# Designing a minibinder against an Anaeromyxobacter CheW-like domain

The target is a CheW-like domain-containing protein from Anaeromyxobacter. The site combines arginine-rich loops, short stretches of strand and a helix near the C-terminus, so it presents positive charges, exposed backbone and nonpolar surface side by side.

Target sequence: MAEPASGPAERAPGAAPAAARHVVFRAGGERFALPLEAVREVVVPQPPYARVPRAPAAVRGAMNLRGRVVAVVELAPLVGLPPDALGPGQGHLLVLDRDRRGLGVWVASVLGVEPLAPPREGAFEPGRLDRGVAEVRGAAVTVLDADVLEARAAALFRSA

Starting binder, 67 residues: MSKVEKLFEKVIEAVKNSGDEELKERVLALADILSEAYTPDEKLGLIFLQIIFYVQDKWEKLKEENQ

Structure prediction before any mutation:
């Protein structure tokens, strides 16, 4: 009796990597993806935002998500791009707080969920935010490391 | 030491003793990520924000259930 592989996507030695589902989105005029399991939920941001003291420019503030303080952090500056020119209630918030950190990254739009093969080379460098490039419907998509992204967003509240 | 630092500790202790595990989890999670760079006033303000958001959510749910 063979048990199928379960749980998070893992790379077996000698086997082709399986496609894993990713949330594909736009920020800073470019396309990105995060593994679907890294995104707890996608919500519409709900202004007005409470002010976070001494927050860097990338932090829009805090919002109430069903009784939890969730920081609203612009994704584009975290990846070195100009901020999106969106109104406070436009775009989407990708909530990343699997460890209850209350972190949401604000993006211009969510394009959908797509299966993506793991990107070449970038997947094996610890600490690297850009895991590589994949193709979705003929367009390049930069796959981001969710743990690194969450850590960079969290670090905005620890700098002083 | 400071009066505000003592108030912060009292609020955290009250949350721990409240019997509300969901509130406790949310408040302690926020407290864990607050850096020493924040002043005691700022830390306390953010903790109160978390409590207020929690109470607002519970109040709205009660209003909806009474419809």
């Amino acid at each position: 009796m063979a048990e199928p592989a379960s749980g998070p996507a893992e790379r077996a030695p000698g086997a082709a990597p399986a496609a894993a589902r990713h949330v594909v989105f736009r920020a800073g005029g470019e396309r990105f993806a995060l593994p679907l399991e890294a995104v707890r939920e996608v919500v519409v941001p709900q202004p007005p935002y409470a002010r976070v003291p001494r927050a860097p420019a990338a932090v829009r503030g805090a919002m109430n998500l069903r009784g939890r303080v969730v920081a609203v952090v612009e994704l584009a500056p975290l990846v070195g791009l100009p901020p999106d020119a969106l109104g406070p209630g436009q775009g989407h918030l990708l909530v990343l707080d699997r460890d209850r950190r209350g972190l949401g990254v604000w993006v211009a739009s969510v394009l959908g969920v797509e299966p993506l093969a793991p990107p070449r080379e970038g997947a094996f460098e610890p600490g690297r935010l850009d895991r590589g490039v994949a193709e979705v419907r003929g367009a390049a998509v930069t796959v981001l490391d969710a743990d690194v992204l969450e850590a960079r967003a969290a670090a905005l509240f620890r700098s002083a | 030491m400071s009066k505000v630092e003592k108030l912060f500790e009292k609020v955290i202790e009250a949350v721990k003793n409240s019997g509300d595990e969901e509130l406790k989890e949310r408040v302690l999670a926020l407290a864990d990520i607050l850096s020493e760079a924040y002043t005691p006033d700022e830390k306390l303000g953010l903790i109160f924000l978390q409590i207020i958001f929690y109470v607002q959510d519970k109040w709205e749910k009660l209003k909806e259930e009474n419809q």

The binder meets the site with its second and third helices and the loop between them. None of these designs has been made or assayed, so all structures and binding effects are computed. Each variant is compared with the baseline, the best design up to that point, and all substitutions are in the binder.

## 1. E25→L

E25, in the second helix, forms salt bridges with target R68 and R100. With leucine, predicted affinity is lower, and the binder has no reliable placement on the target. A neutral side chain cannot pair with the arginines, which probably explains the drop.

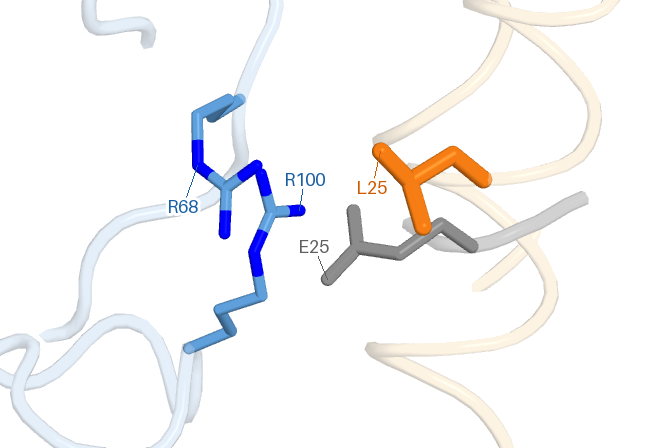
E25→L beside target R68 and R100, with the old side chain gray, the new one orange and target residues blue. The close-ups each come from a single predicted structure, whose polar contacts are dashed; the discussion ignores those that don't recur across predictions.

## 2. F53→Y

F53, in the third helix, lies against target M63, N64 and V69 and makes a backbone hydrogen bond with N64. Tyrosine gives higher predicted affinity and joins the baseline. It keeps those contacts and also reaches target G67, suggesting that this surface has room for a larger aromatic group.

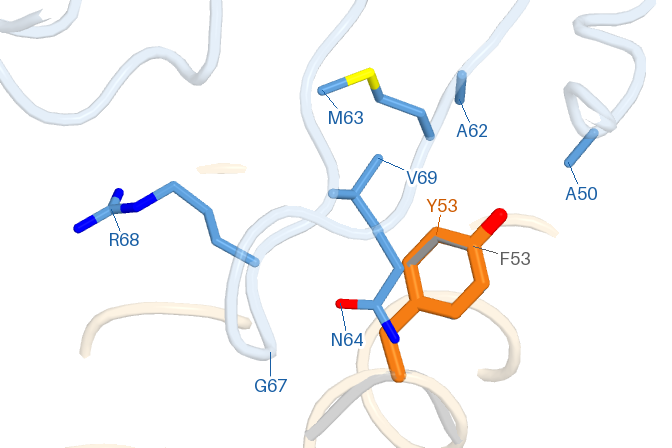
F53→Y with target A50, A62, M63, N64 and G67 to V69.

## 3. Y54→A

Y54, in the third helix, only grazes target G67. Predicted affinity is much lower with alanine, and the binding arrangement becomes uncertain. So light a contact does not explain the loss; the ring may support the binder's own fold.

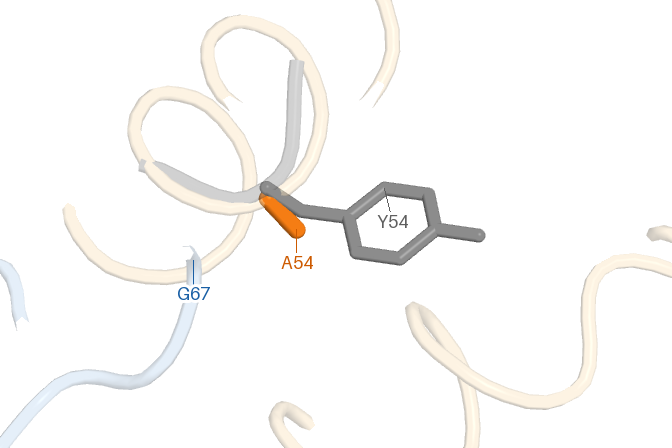
Y54→A near target G67, overlaid on the baseline's pose.

## 4. R26→E

R26, in the second helix, rests against target R68 despite their like charges. Reversing the charge leaves predicted affinity far lower, with no dependable bound model. In the starting design, R26 also hydrogen-bonds to the backbone of target R66 and G67. Glutamate cannot donate such bonds, which may matter more than relieving repulsion.

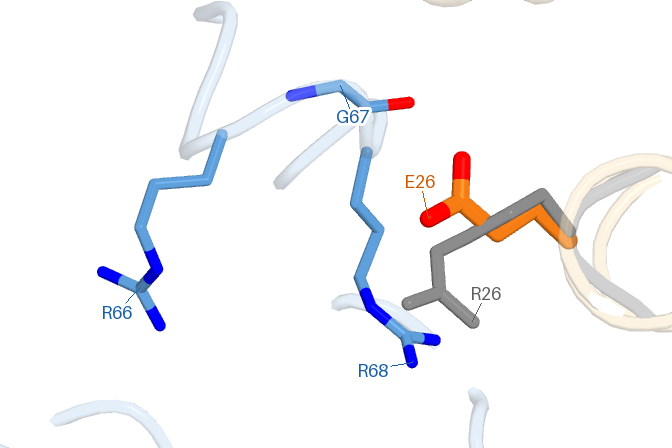
R26→E near target R66, G67 and R68, overlaid on the baseline's pose.

## 5. I33→L/Y53→W

I33, in the second helix, brushes target R101, F157 and R158, while Y53 covers target M63, N64, G67 and V69. Predicted affinity is higher for the pair, and both substitutions are carried forward.

L33 settles against target R101, L103, A154 and F157. W53 extends to target A50 and A62 but loses the backbone bond with N64. Elsewhere, binder A37 gains target R158, L49 loosens from target A50 and V69, and Q56 loses its hydrogen bond to target N64. Fuller nonpolar packing is the likely benefit, though neither substitution can be credited alone.

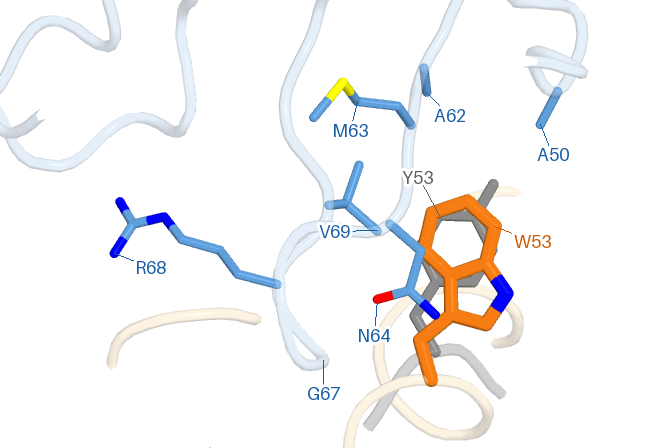
Y53→W with target A50, A62, M63, N64 and G67 to V69.

## 6. D41→E

D41, early in the third helix, has no lasting contact with the target. Predicted affinity is essentially unchanged, and the baseline keeps aspartate. Glutamate carries the same charge and also finds no partner.

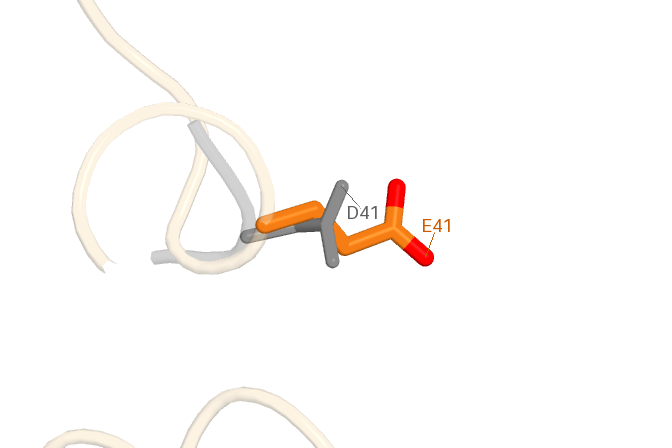
D41→E, with no target residue close enough to show.

## 7. D57→Y

D57, late in the third helix, sits against target R66 and G67. Tyrosine makes predicted affinity higher and is retained. It touches the same residues, while binder R26 gains a hydrogen bond to the target R66 backbone and L30 meets target V69. A flat ring may cover the arginine and neighboring glycine better than a short carboxylate does.

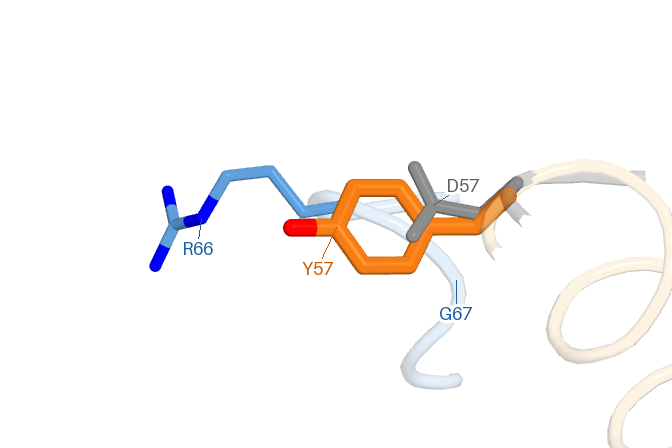
D57→Y against target R66 and G67.

## 8. L46→Y

L46, in the third helix, lightly contacts target R51, V52, P53 and V69. Predicted affinity is far lower for this variant. Y46 presses against target V52, and binder L49 regains target V69, but E42 loses contact with target P53. The ring may be too bulky here, disturbing the fit against the target loop.

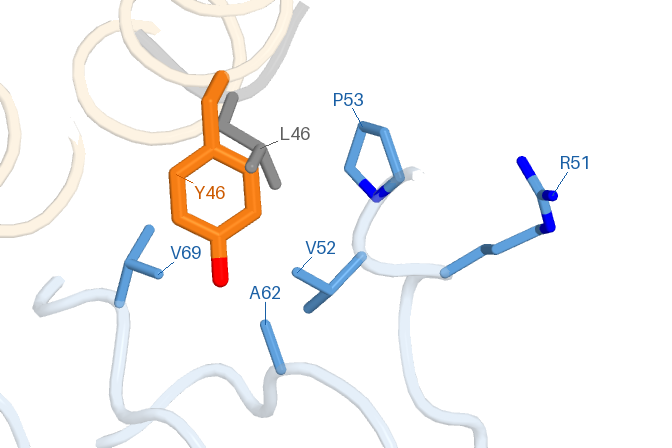
L46→Y among target R51, V52, P53, A62 and V69.

## 9. E25→M/L30→S

In the second helix, E25 pairs with target R100 and L30 leans on target V69. Together, the substitutions give lower predicted affinity.

M25 has no stable partner, S30 hardly reaches V69, and binder L33 loses target A154. New contacts from L49 to target V69 and from W53 to target A50 and A62 apparently do not compensate. Losing the salt bridge fits variant 1, but the smaller, polar residue at 30 may also contribute.

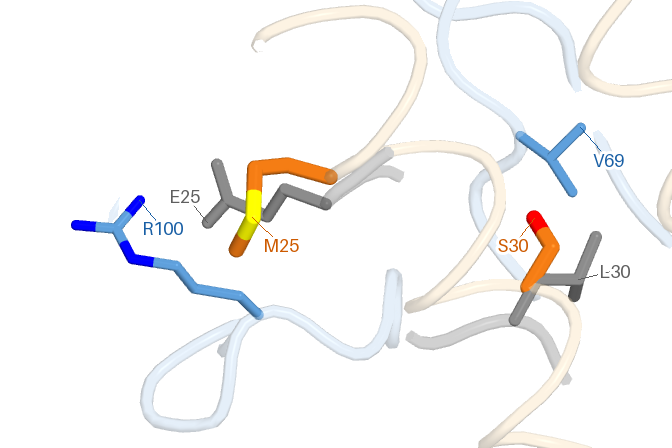
E25→M/L30→S with target V69 and R100.

## 10. L33→E

L33 nestles against target L103, A154 and F157. With glutamate, predicted affinity is much lower and no trustworthy complex emerges. Despite the arginines nearby, this patch is nonpolar, and burying a carboxylate on it is probably costly.

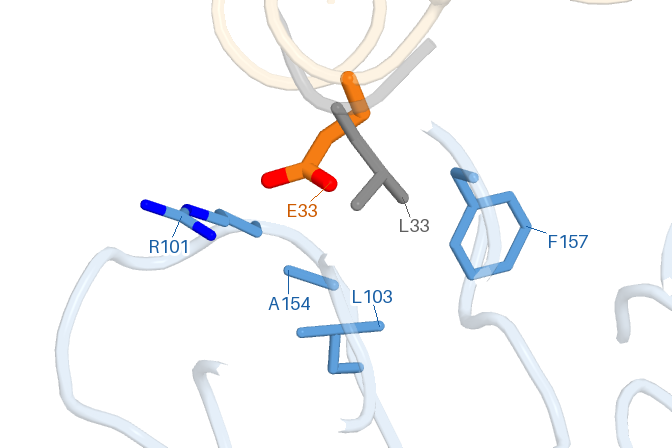
L33→E near target R101, L103, A154 and F157, overlaid on the baseline's pose.

## 11. Q50→A

Q50, in the third helix, hydrogen-bonds to the backbone of target G67 and V69 and touches R68 and V69. Alanine leaves predicted affinity sharply lower and the binder's position unresolved. Glutamine's amide can both donate and accept hydrogen bonds, so it probably anchors the helix to exposed backbone in a way a methyl group cannot.

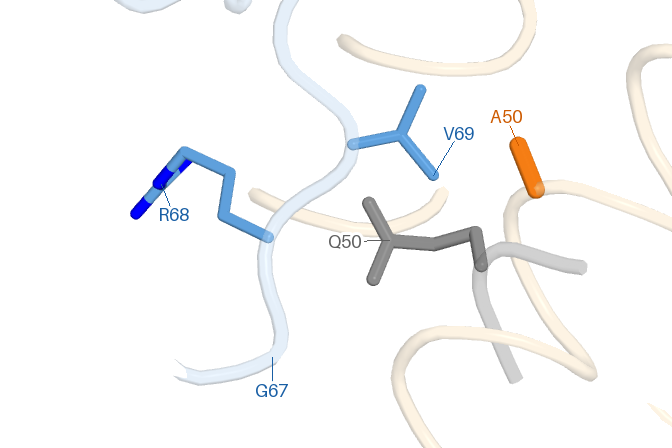
Q50→A near target G67, R68 and V69, overlaid on the baseline's pose.

## 12. A37→G

A37, in the connecting loop, contacts target R158 and hydrogen-bonds through its backbone to target R54. Predicted affinity is higher with glycine, which enters the baseline. The R54 bond survives, the R158 contact goes, and binder W53 gains contact with target A50. The contacts offer no clear explanation, though glycine may let the loop turn with less strain.

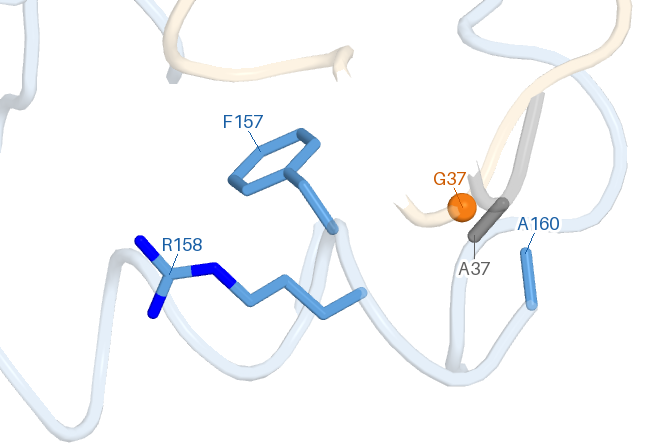
A37→G near target F157, R158 and A160.

## 13. L33→F/Y57→L

L33 occupies the patch formed by target L103, A154 and F157, and Y57 covers target R66 and G67. This combination has lower predicted affinity.

F33 trades target L103 for R101. L57 keeps the same partners, but the backbone hydrogen bond between binder Y54 and target G67 disappears. Either substitution could be responsible on this evidence alone.

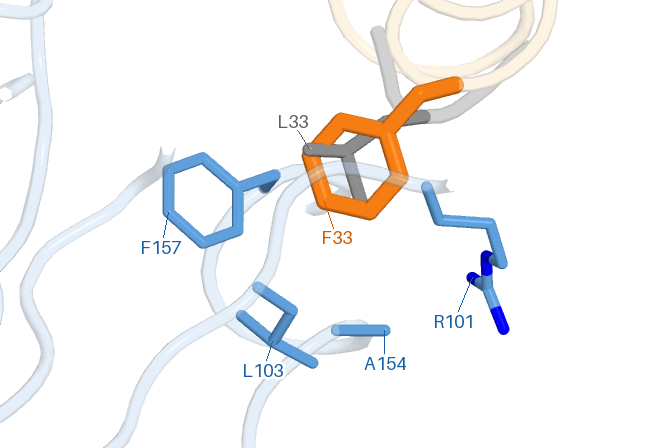
L33→F with target R101, L103, A154 and F157.

## 14. S35→G

S35, at the end of the second helix, makes no persistent target contact. The substitution leaves predicted affinity about level and is not adopted. Glycine is equally uninvolved, consistent with a position outside the interface.

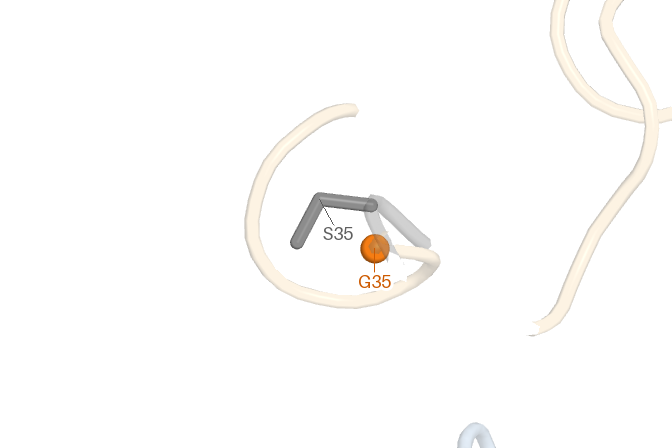
S35→G, with no target residue within drawing range.

## 15. L49→M/Q50→V

In the third helix, L49 skims target A50 and V69, while Q50 bonds to the backbone of target G67 and V69. Predicted affinity is far lower, and the modelled pose is unreliable. Valine, like alanine in variant 11, cannot replace the amide's hydrogen bonds. That could account for the loss, although the effect of M49 is not isolated.

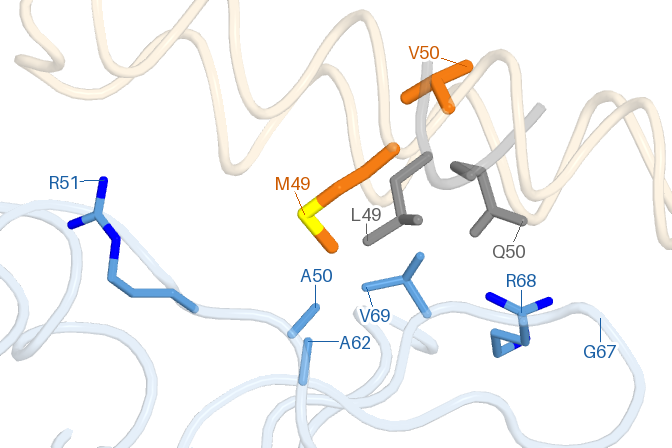
L49→M/Q50→V near target A50, R51, A62 and G67 to V69, overlaid on the baseline's pose.

## 16. L33→F

L33, which contacts target L103, A154 and F157, is now replaced on its own. Predicted affinity is about the same, so leucine stays.

F33 again touches target R101, A154 and F157. Binder W53 gains target A62, while L30 loses target V69. The patch seems to accept either hydrophobic side chain, which points to Y57→L as the likely liability in variant 13.

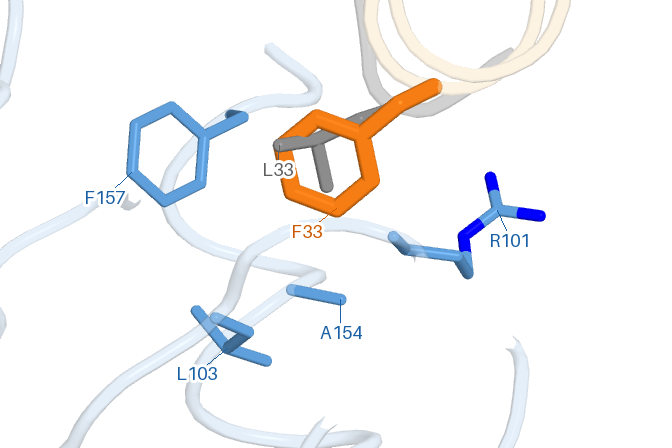
L33→F alone, with target R101, L103, A154 and F157.

## 17. L49→W/Q56→K

L49 makes glancing contact with target A50 and V69, and Q56, further along the third helix, just reaches target N64. Lower predicted affinity results.

W49 rests on target A50 and binder L46 gains target V52, but K56 has no consistent partner and binder D32 loses a salt bridge with target R101. Extra bulk may shift the binder, or the added positive charge may suit this basic site poorly; the two effects cannot be separated.

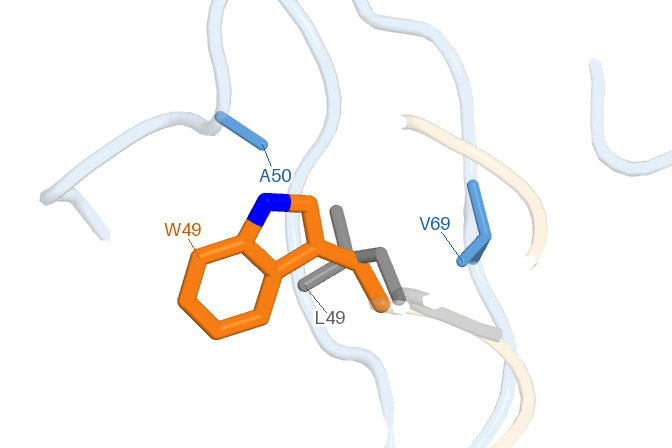
L49→W beside target A50 and V69.

## 18. K24→E/I52→K

Neither K24, in the second helix, nor I52, in the third, regularly touches the target. Predicted affinity is higher, and both substitutions are kept.

The new residues also lie outside the interface, and the only contact gained is between binder W53 and target A62. That does little to explain the result. A more negative net charge or a change in helix stability might contribute.

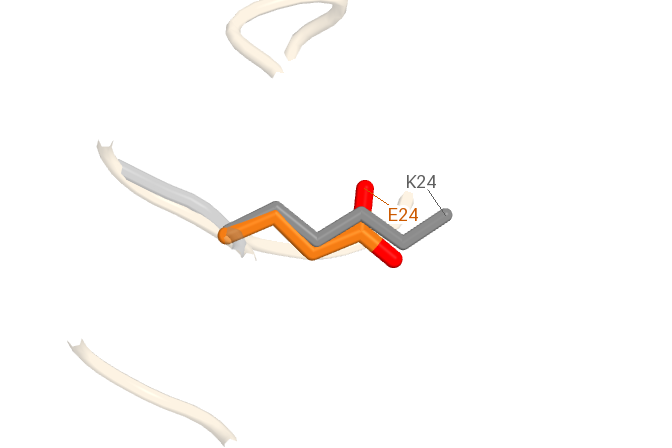
K24→E, with no target residue near enough to appear.

## The resulting design

Variant 18 is the best overall. Relative to the start it carries K24→E/I33→L/A37→G/I52→K/F53→W/D57→Y, with much higher predicted affinity and a confidently modelled interface.

Final sequence: MSKVEKLFEKVIEAVKNSGDEELEERVLALADLLSEGYTPDEKLGLIFLQIKWYVQYKWEKLKEENQ

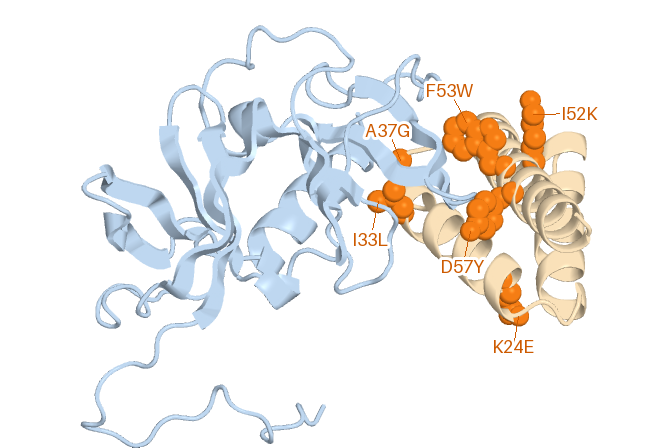
The final complex, with the target pale blue, the binder pale orange and side chains that differ from the start as orange spheres.

## What the predictions favor

The predictions favor a large aromatic at binder position 53, where tryptophan spans target A50, A62 to N64, G67 and V69. Position 33 suits leucine or phenylalanine against target A154 and F157, and position 57 suits tyrosine over target R66 and G67.

Specific polar groups accompany this packing. Binder Q50 and R26 bond to the target backbone between R66 and V69, and E25 pairs with target R100. Glycine is preferred to alanine at 37, and Y54 is worth keeping despite its sparse contacts. Binder E36 and E42 form salt bridges with target R158 and R54, respectively, and Y38 lies against target V52, P53 and F157, though these positions are never varied.

The predictions argue against removing the amide at 50 or the acid at 25, trimming 54 to alanine, and enlarging 46 to tyrosine. They also disfavor adding acids simply because the site is rich in arginine: glutamate at 26 or 33 gives much lower predicted affinity.